The binder, an antibody Fv, covers a largely helical face of a nucleotidyltransferase-like protein from Bacillales. A loop runs through the middle of this surface, with an acidic helix and a short strand to one side and a tryptophan-bearing helix to the other.

Target: MKNWSEVREELTRLRDLPRFEKMTETAAILTEQLEAHGITPIVVGGLSVEIYTLQAYTTQDIDFVMDGRHIADEILTAIGFIRKGKDWWHPDLLVSVEIPDHILAGDPSKITTVPVGMKKINVIGIEDLILDRLRAAVHWRSQEDREWGYRLLQLHHDQLDLTYISKQLQTKTEEKEWTTWINE

Starting design: VH: QVQLQQSGPEDVKPGASVKISCKASGYPILSVYIIWNWVKQSPGKGLEWLAHITGLGIIHYNPSLKSRATLTVDKSSSTVYLELRSLTSEDSSVYYCARRRPEPSENSPNYWGQGTTVTVSS VL: DIVMTQTPSSLPVSLGDQASISCRSSQSLLNPVGENFLEWYLQKPGQSPKLLIYKASNRASGVPDRFSGSGSGTDFTLKISRVEAEDLGIYYCFQSFLPPYTFGAGTKLELK

Folding the sequences together gives this model.
Amino acid sequence: MKNWSEVREELTRLRDLPRFEKMTETAAILTEQLEAHGITPIVVGGLSVEIYTLQAYTTQDIDFVMDGRHIADEILTAIGFIRKGKDWWHPDLLVSVEIPDHILAGDPSKITTVPVGMKKINVIGIEDLILDRLRAAVHWRSQEDREWGYRLLQLHHDQLDLTYISKQLQTKTEEKEWTTWINE
Amino acid sequence: QVQLQQSGPEDVKPGASVKISCKASGYPILSVYIIWNWVKQSPGKGLEWLAHITGLGIIHYNPSLKSRATLTVDKSSSTVYLELRSLTSEDSSVYYCARRRPEPSENSPNYWGQGTTVTVSS
Amino acid sequence: DIVMTQTPSSLPVSLGDQASISCRSSQSLLNPVGENFLEWYLQKPGQSPKLLIYKASNRASGVPDRFSGSGSGTDFTLKISRVEAEDLGIYYCFQSFLPPYTFGAGTKLELK
């Protein structure tokens, strides 16, 4: 297991990478450290959208769903992140880490492992990501999330478990929105 | 530096199949940062995107292939393949593989293979 | 499918001329953060295509500054400020926004 000085050096080497690579490599380093402590972080939110849209989406935040927020705080502060309210900020990398929930809204069996060099990240399954964007489009009236949810559907249609998505819809408004997406 | 070496020219009859290879030397073939593409160019015509595989292993095909194509990857040999079935004279073309990054840089540029000529003649 | 309409199909020039090539897409190529998924390529006879411009306006490494890309959404332009002999060939625009990805029909830049 690497000591904190070695992990800080690894992070420092990312400073001048292009943004998506810097974000993704940072998430992989954090995943390695968290898994060494028995915690499996799951990438959700904007970075997961960026991964599944082939870098067409852009974010500065790494959103993890995970248990063990206290352990994450110890690791993140030890390797150069500064606590900013409920989140963490790395002043040299210009990267935020957020833990919006400890329970995945989705099926753990659909989590996708994405290789990042010799490391990896665990990413929310594409169906659950589409559901997340659909719910934001409907319940928060987010036009941006509607557009990106629909784009994820277009890009991944042939690989989606459409029956699973249909079964996860909880309201008539969600069902109507989904019907609109699949008939376009 | 990454080099893309494609298989040699193919001379085949209508109805046959071909399997074109694209070997990447020196680096892992799949990466979250990289998209592998196949592009067709017929004599006197422009470029046509045919298919890609993403770093997640997701494959998209151009509908113009009418389900006659299969893209595969052999990680152990760092080779991407495009198989084309039920060939006609309209498939006579040069076929390129390309390793593409959406934001290329000096240290991570885009690469193209040299092209593979397929000739379908009766 | 996103249709890419490229004009002109042939562009005769003298060396030293300014050249301008237009590309229009049937749908916007703009993402929510203002990036356009439009590329420009040059292909010389017997060669593979070479990337000139990515995201509508960024020159690829090693591309001379006489090449510039502009435009947004559905209308894009490639300009060459002073055409040199090495610039002759066929230029293609390409959208990488939504599969199936599509090229324009090409513009042949050739000597008068």

Numbering is sequential along each chain, so it differs from standard antibody schemes. Binder residues are marked heavy or light, and the rest belong to the target. All structures and rankings here are computed, and none reflects a measured affinity.

At the start, the heavy chain covers F20 to E25, I51 to Q55 and V114, and reaches L155 and Q159. The light chain lies against A56, T58 and the helix from E144 to L155.

## Step 1: heavy V32I / light E35M

With heavy V32I / light E35M, the design ranks higher than the start, and both mutations are carried forward. In CDR-H1, valine touches only V114, whereas the longer isoleucine also reaches F20, T24 and I51, a mostly nonpolar patch. In CDR-L1, glutamate only grazes A56 and T58, while methionine rests against T58. Better nonpolar packing is a plausible reason, though neither mutation can be credited separately.

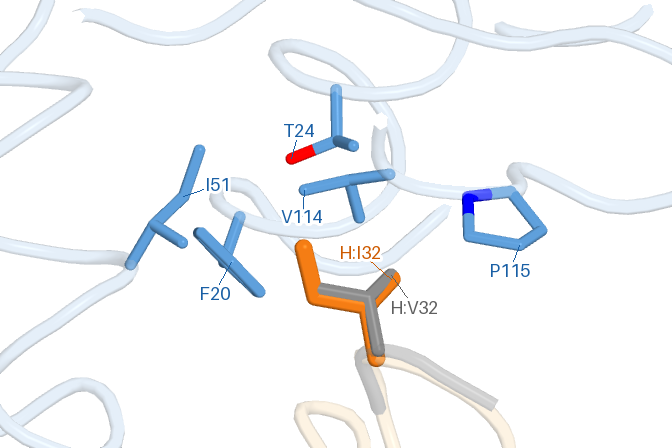
Heavy V32I beside F20, T24, I51, V114 and P115, with the old side chain in gray, the new one in orange and target residues in blue. In every panel, a dashed line is a polar contact in that particular model; only those that persist from model to model count as bonds in the text.

## Step 2: heavy T54I

Heavy T54I ranks far lower than the best design so far. Both side chains pack against the target's L54 from CDR-H2, but heavy L56 now loses I51 and light P32 loses E144. Isoleucine might seem a natural partner for leucine, yet its extra bulk, or the missing hydroxyl, may disturb how the binder sits.

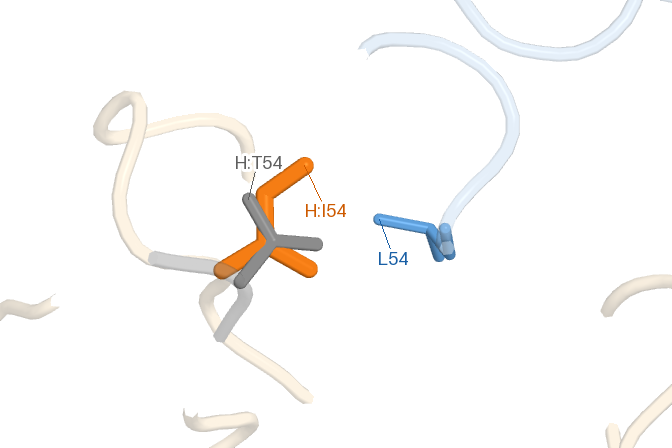
Heavy T54I next to the target's L54.

## Step 3: heavy R101M

Changing CDR-H3 with heavy R101M lowers the ranking. Arginine forms a salt bridge with E21, which methionine hardly touches. The replacement is long and flexible too, but uncharged, so the lost charge pairing is the likely cost.

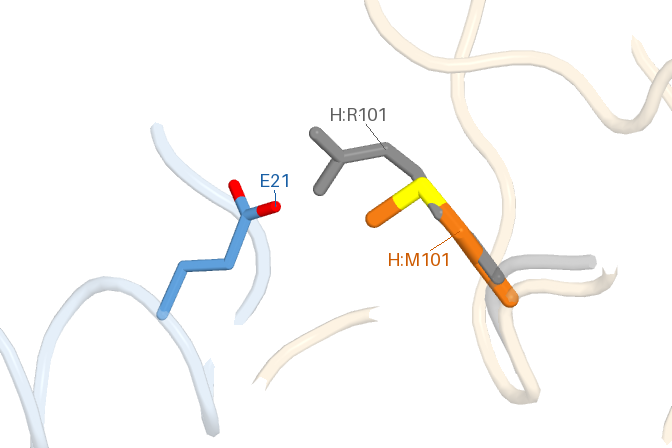
Heavy R101M with the target's E21.

## Step 4: heavy Y33L / light P32A

The pair heavy Y33L / light P32A ranks far lower. Tyrosine lies along F20, E21, T24 and E25 and hydrogen bonds to E25, while leucine keeps only F20 and E21. In CDR-L1, alanine retains proline's contact with W148 but gives up E144. Light N31 also loses W148, light M35 loses T58 and heavy H60 stops packing on L155. Both chains cover less surface, and either mutation could be responsible.

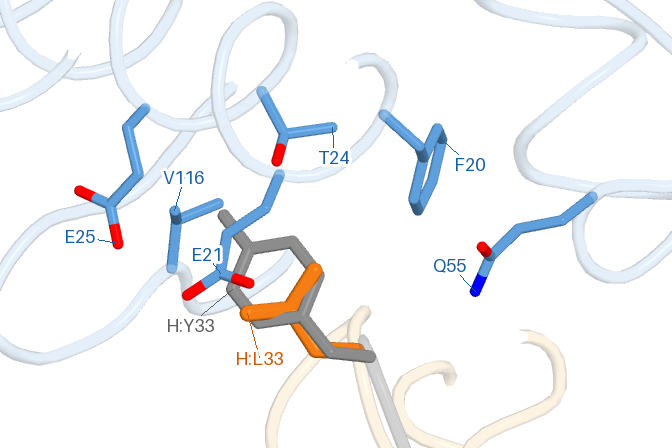
Heavy Y33L among F20, E21, T24, E25, Q55 and V116.

## Step 5: light F37L

Light F37L ranks higher and joins the best design so far. Phenylalanine in this CDR-L1 position packs against Q55 and A56, whereas leucine only brushes A56 and R151. Heavy H60 also loses its packing on L155, so added contact does not explain the gain. Perhaps a smaller side chain lets the neighboring residues settle more comfortably around the target loop.

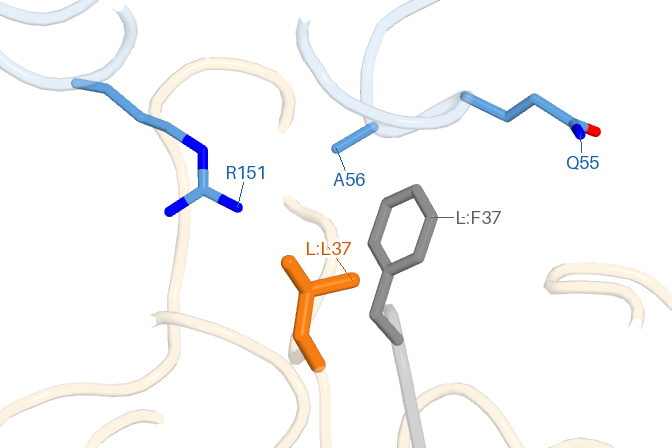
Light F37L near Q55, A56 and R151.

## Step 6: heavy Y33H / light N31Y

Combining heavy Y33H / light N31Y gives a design that ranks lower. Histidine stays on the acidic helix but hydrogen bonds to T24 instead of E25, and the bond that heavy Y33's backbone now makes to Q55 disappears. The new light tyrosine packs against T53, A56, W148 and R151, but lacks asparagine's hydrogen bond to the A56 backbone.

Elsewhere, CDR-H1 gains contacts with G117 and M118, while heavy H60 loses its bond to L155 and light V33 leaves Y57 and W148. The lost hydrogen bonds may matter more than the new packing.

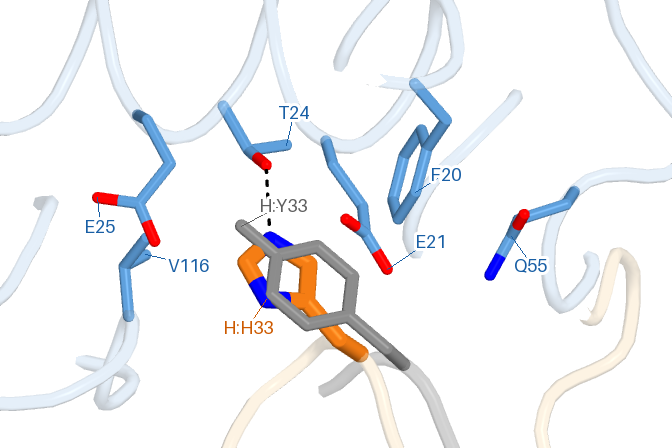
Heavy Y33H with F20, E21, T24, E25, Q55 and V116.

## Step 7: heavy Y33H / light M35S

Heavy Y33H / light M35S ranks lower as well. Histidine again bonds to T24 in place of E25 and Q55. Methionine packs on A56 and Y57 in the best design so far, but the short serine makes no lasting contact. Heavy I32 gains a backbone bond with P115, while light N31 loses its bond to A56. Histidine is a suspect in both this step and the previous one, though it is never tested alone.

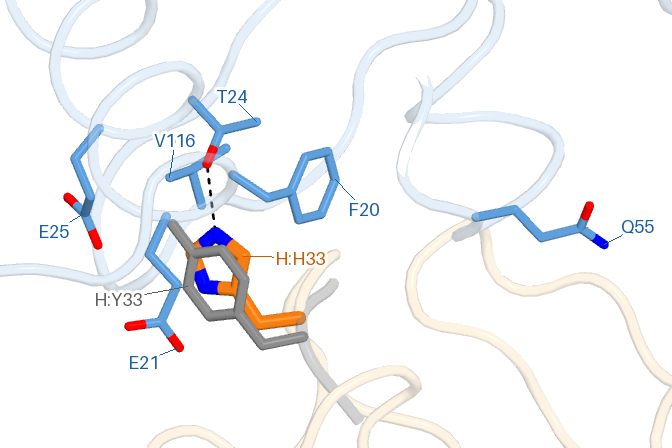
Heavy Y33H shown against F20, E21, T24, E25, Q55 and V116.

## Step 8: heavy T54I

Tried again with light L37 in place, heavy T54I ranks far lower. Isoleucine still packs on the target's L54, and the backbone of heavy I59 even gains a hydrogen bond to Q159. These contacts do not account for the drop, but the same result in two backgrounds suggests a real preference in the predictions for the smaller, more polar threonine.

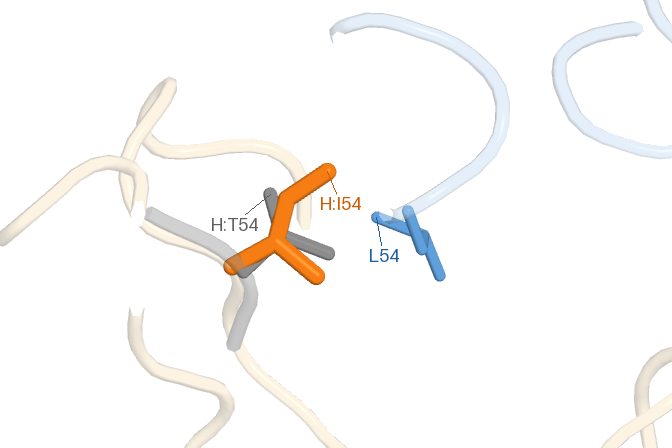
Heavy T54I and the target's L54.

## Step 9: light M35N

Light M35N leaves the ranking about level, and methionine stays. Asparagine trades packing on A56 and Y57 for hydrogen bonds to T58 and the A56 backbone, while heavy H60 regains packing on L155. This stretch of target loop seems to accept either nonpolar contact or a neutral hydrogen-bonding partner.

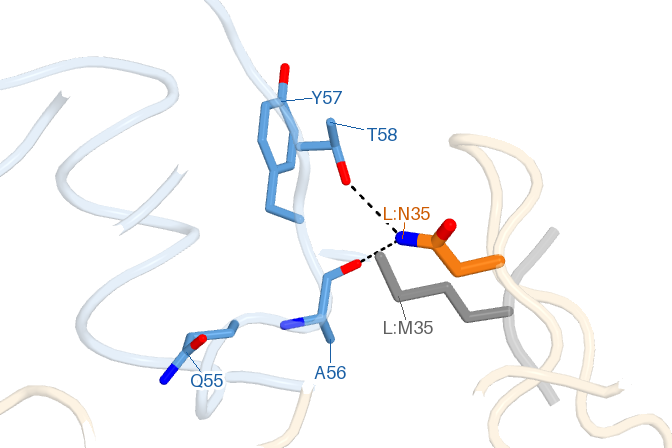
Light M35N beside Q55, A56, Y57 and T58.

## Step 10: light N31D

After light N31D, the design ranks lower. Asparagine bonds to the A56 backbone and packs on W148, but aspartate holds neither. Light V33 and M35 lose their contacts with the target loop too. Aspartate has almost the same shape but lacks the amide NH₂, so it probably fails as a hydrogen bond donor. Its charge may also be unwelcome near E144 and E147.

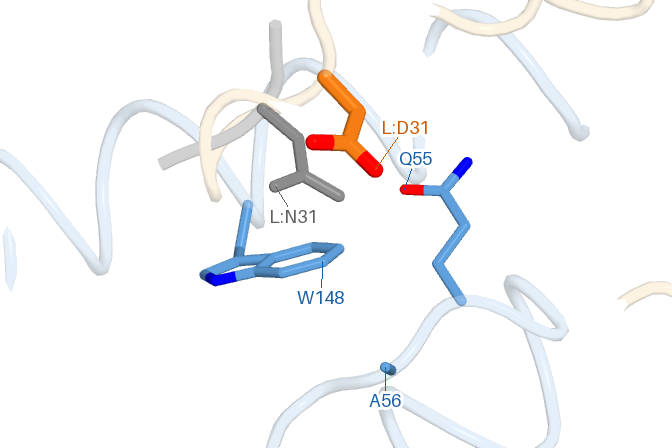
Light N31D near Q55, A56 and W148.

## Step 11: heavy P102A / light Y101L

Heavy P102A / light Y101L, one mutation in each CDR3, ranks lower. Alanine contacts L54 instead of proline's partner Q55, and leucine loses tyrosine's faint touch on L54. Heavy I32 picks up T24, but heavy Y33 loses its bond to Q55, and light V33 and M35 leave Y57. Proline's rigidity or tyrosine's bulk may support the surrounding loops; this step cannot separate the two.

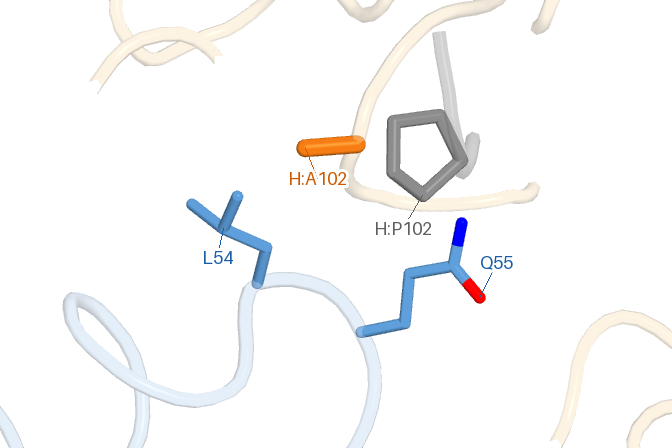
Heavy P102A with the target's L54 and Q55.

## Step 12: light L37W

The design carrying light L37W ranks lower. Tryptophan does more locally than leucine, packing on Q55 and A56 and bonding to the A56 backbone, and light N31 gains a bond to T58. However, heavy Y33 loses its bond to Q55, heavy I35 loses L54 and heavy L56 loses I51. As leucine also outranks phenylalanine, a large ring here may interfere with the heavy chain's fit.

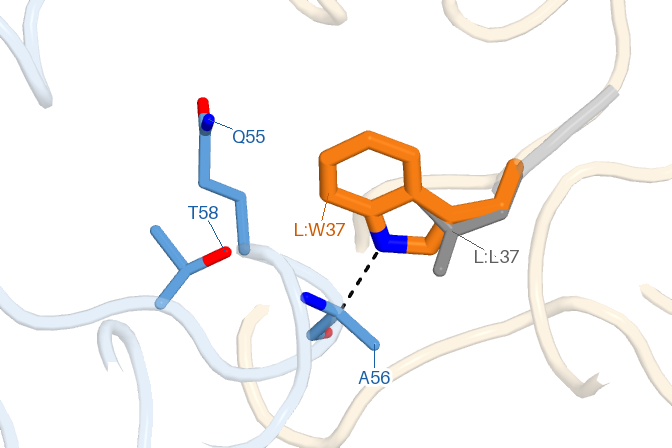
Light L37W beside Q55, A56 and T58, with the old binder superimposed on the new pose.

## Step 13: heavy L56Y / light L37I

Together, heavy L56Y / light L37I rank lower. In CDR-H2, leucine nestles against I51, Y52 and V114; tyrosine adds a bond to the I51 backbone but loses Y52. The light isoleucine packs on A56, which leucine only brushes. Despite some new contacts elsewhere, heavy Y33 loses its bond to Q55, light P32 loses E147 and light V33 loses Y57. Either the larger ring or isoleucine's different branching could be shifting the fit.

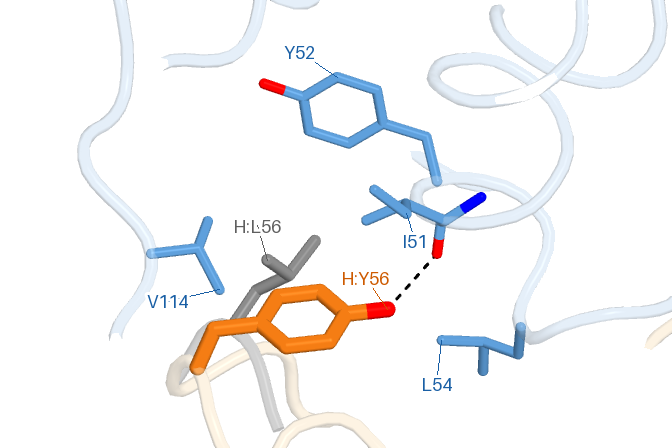
Heavy L56Y among the target's I51, Y52, L54 and V114.

## Step 14: heavy I58L / light P32I

Heavy I58L / light P32I ranks lower than the best design so far. The CDR-H2 leucine keeps Q159 and adds H156, while the light isoleucine touches E144, E147 and W148 just as proline does. The contacts leave the decline unexplained, although removing proline could loosen CDR-L1.

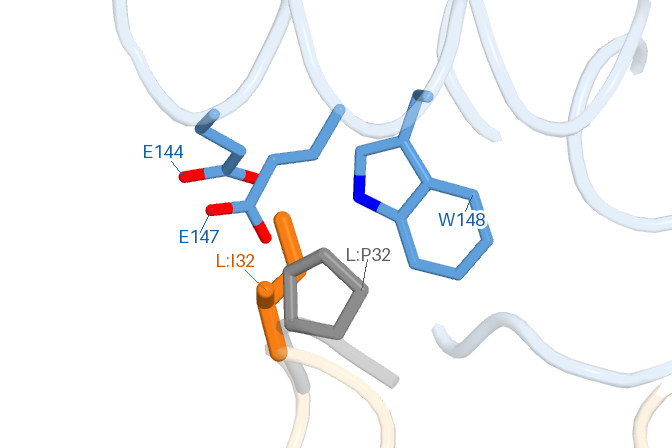
Light P32I against E144, E147 and W148.

## What the predictions favor

The best design overall is the one from step 5, carrying heavy V32I and light E35M/F37L. It ranks far higher than the start, and its interface is predicted with confidence.

Final design: VH: QVQLQQSGPEDVKPGASVKISCKASGYPILSIYIIWNWVKQSPGKGLEWLAHITGLGIIHYNPSLKSRATLTVDKSSSTVYLELRSLTSEDSSVYYCARRRPEPSENSPNYWGQGTTVTVSS VL: DIVMTQTPSSLPVSLGDQASISCRSSQSLLNPVGMNLLEWYLQKPGQSPKLLIYKASNRASGVPDRFSGSGSGTDFTLKISRVEAEDLGIYYCFQSFLPPYTFGAGTKLELK

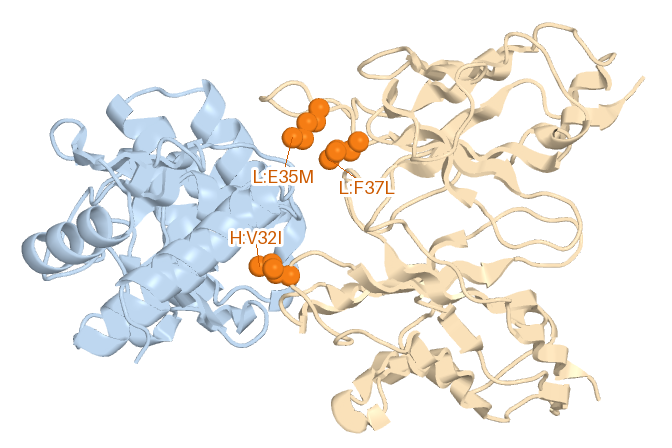
The whole final complex, with the target in pale blue, the binder in pale orange and side chains that differ from the start as orange spheres.

The predictions favor aliphatic side chains on the I51/V114 patch, supplied by heavy I32 and L56, and a small threonine at heavy 54 against the target's L54. On the acidic helix they favor a positive charge at heavy 101 for E21 and, from paired mutations only, tyrosine at heavy 33 to reach E25.

Around A56, they favor a neutral hydrogen bond donor at light 31, methionine or asparagine at light 35, and leucine at light 37. Light P32 and V33 cover W148, while light F97, L98 and P99 cover R151 to L155, though those CDR-L3 residues are never varied.

The changes to avoid are isoleucine at heavy 54, loss of the charge at heavy 101, aspartate at light 31 and large aromatics at light 37. Replacing light P32 or heavy P102 also deserves caution, although that evidence comes only from paired mutations.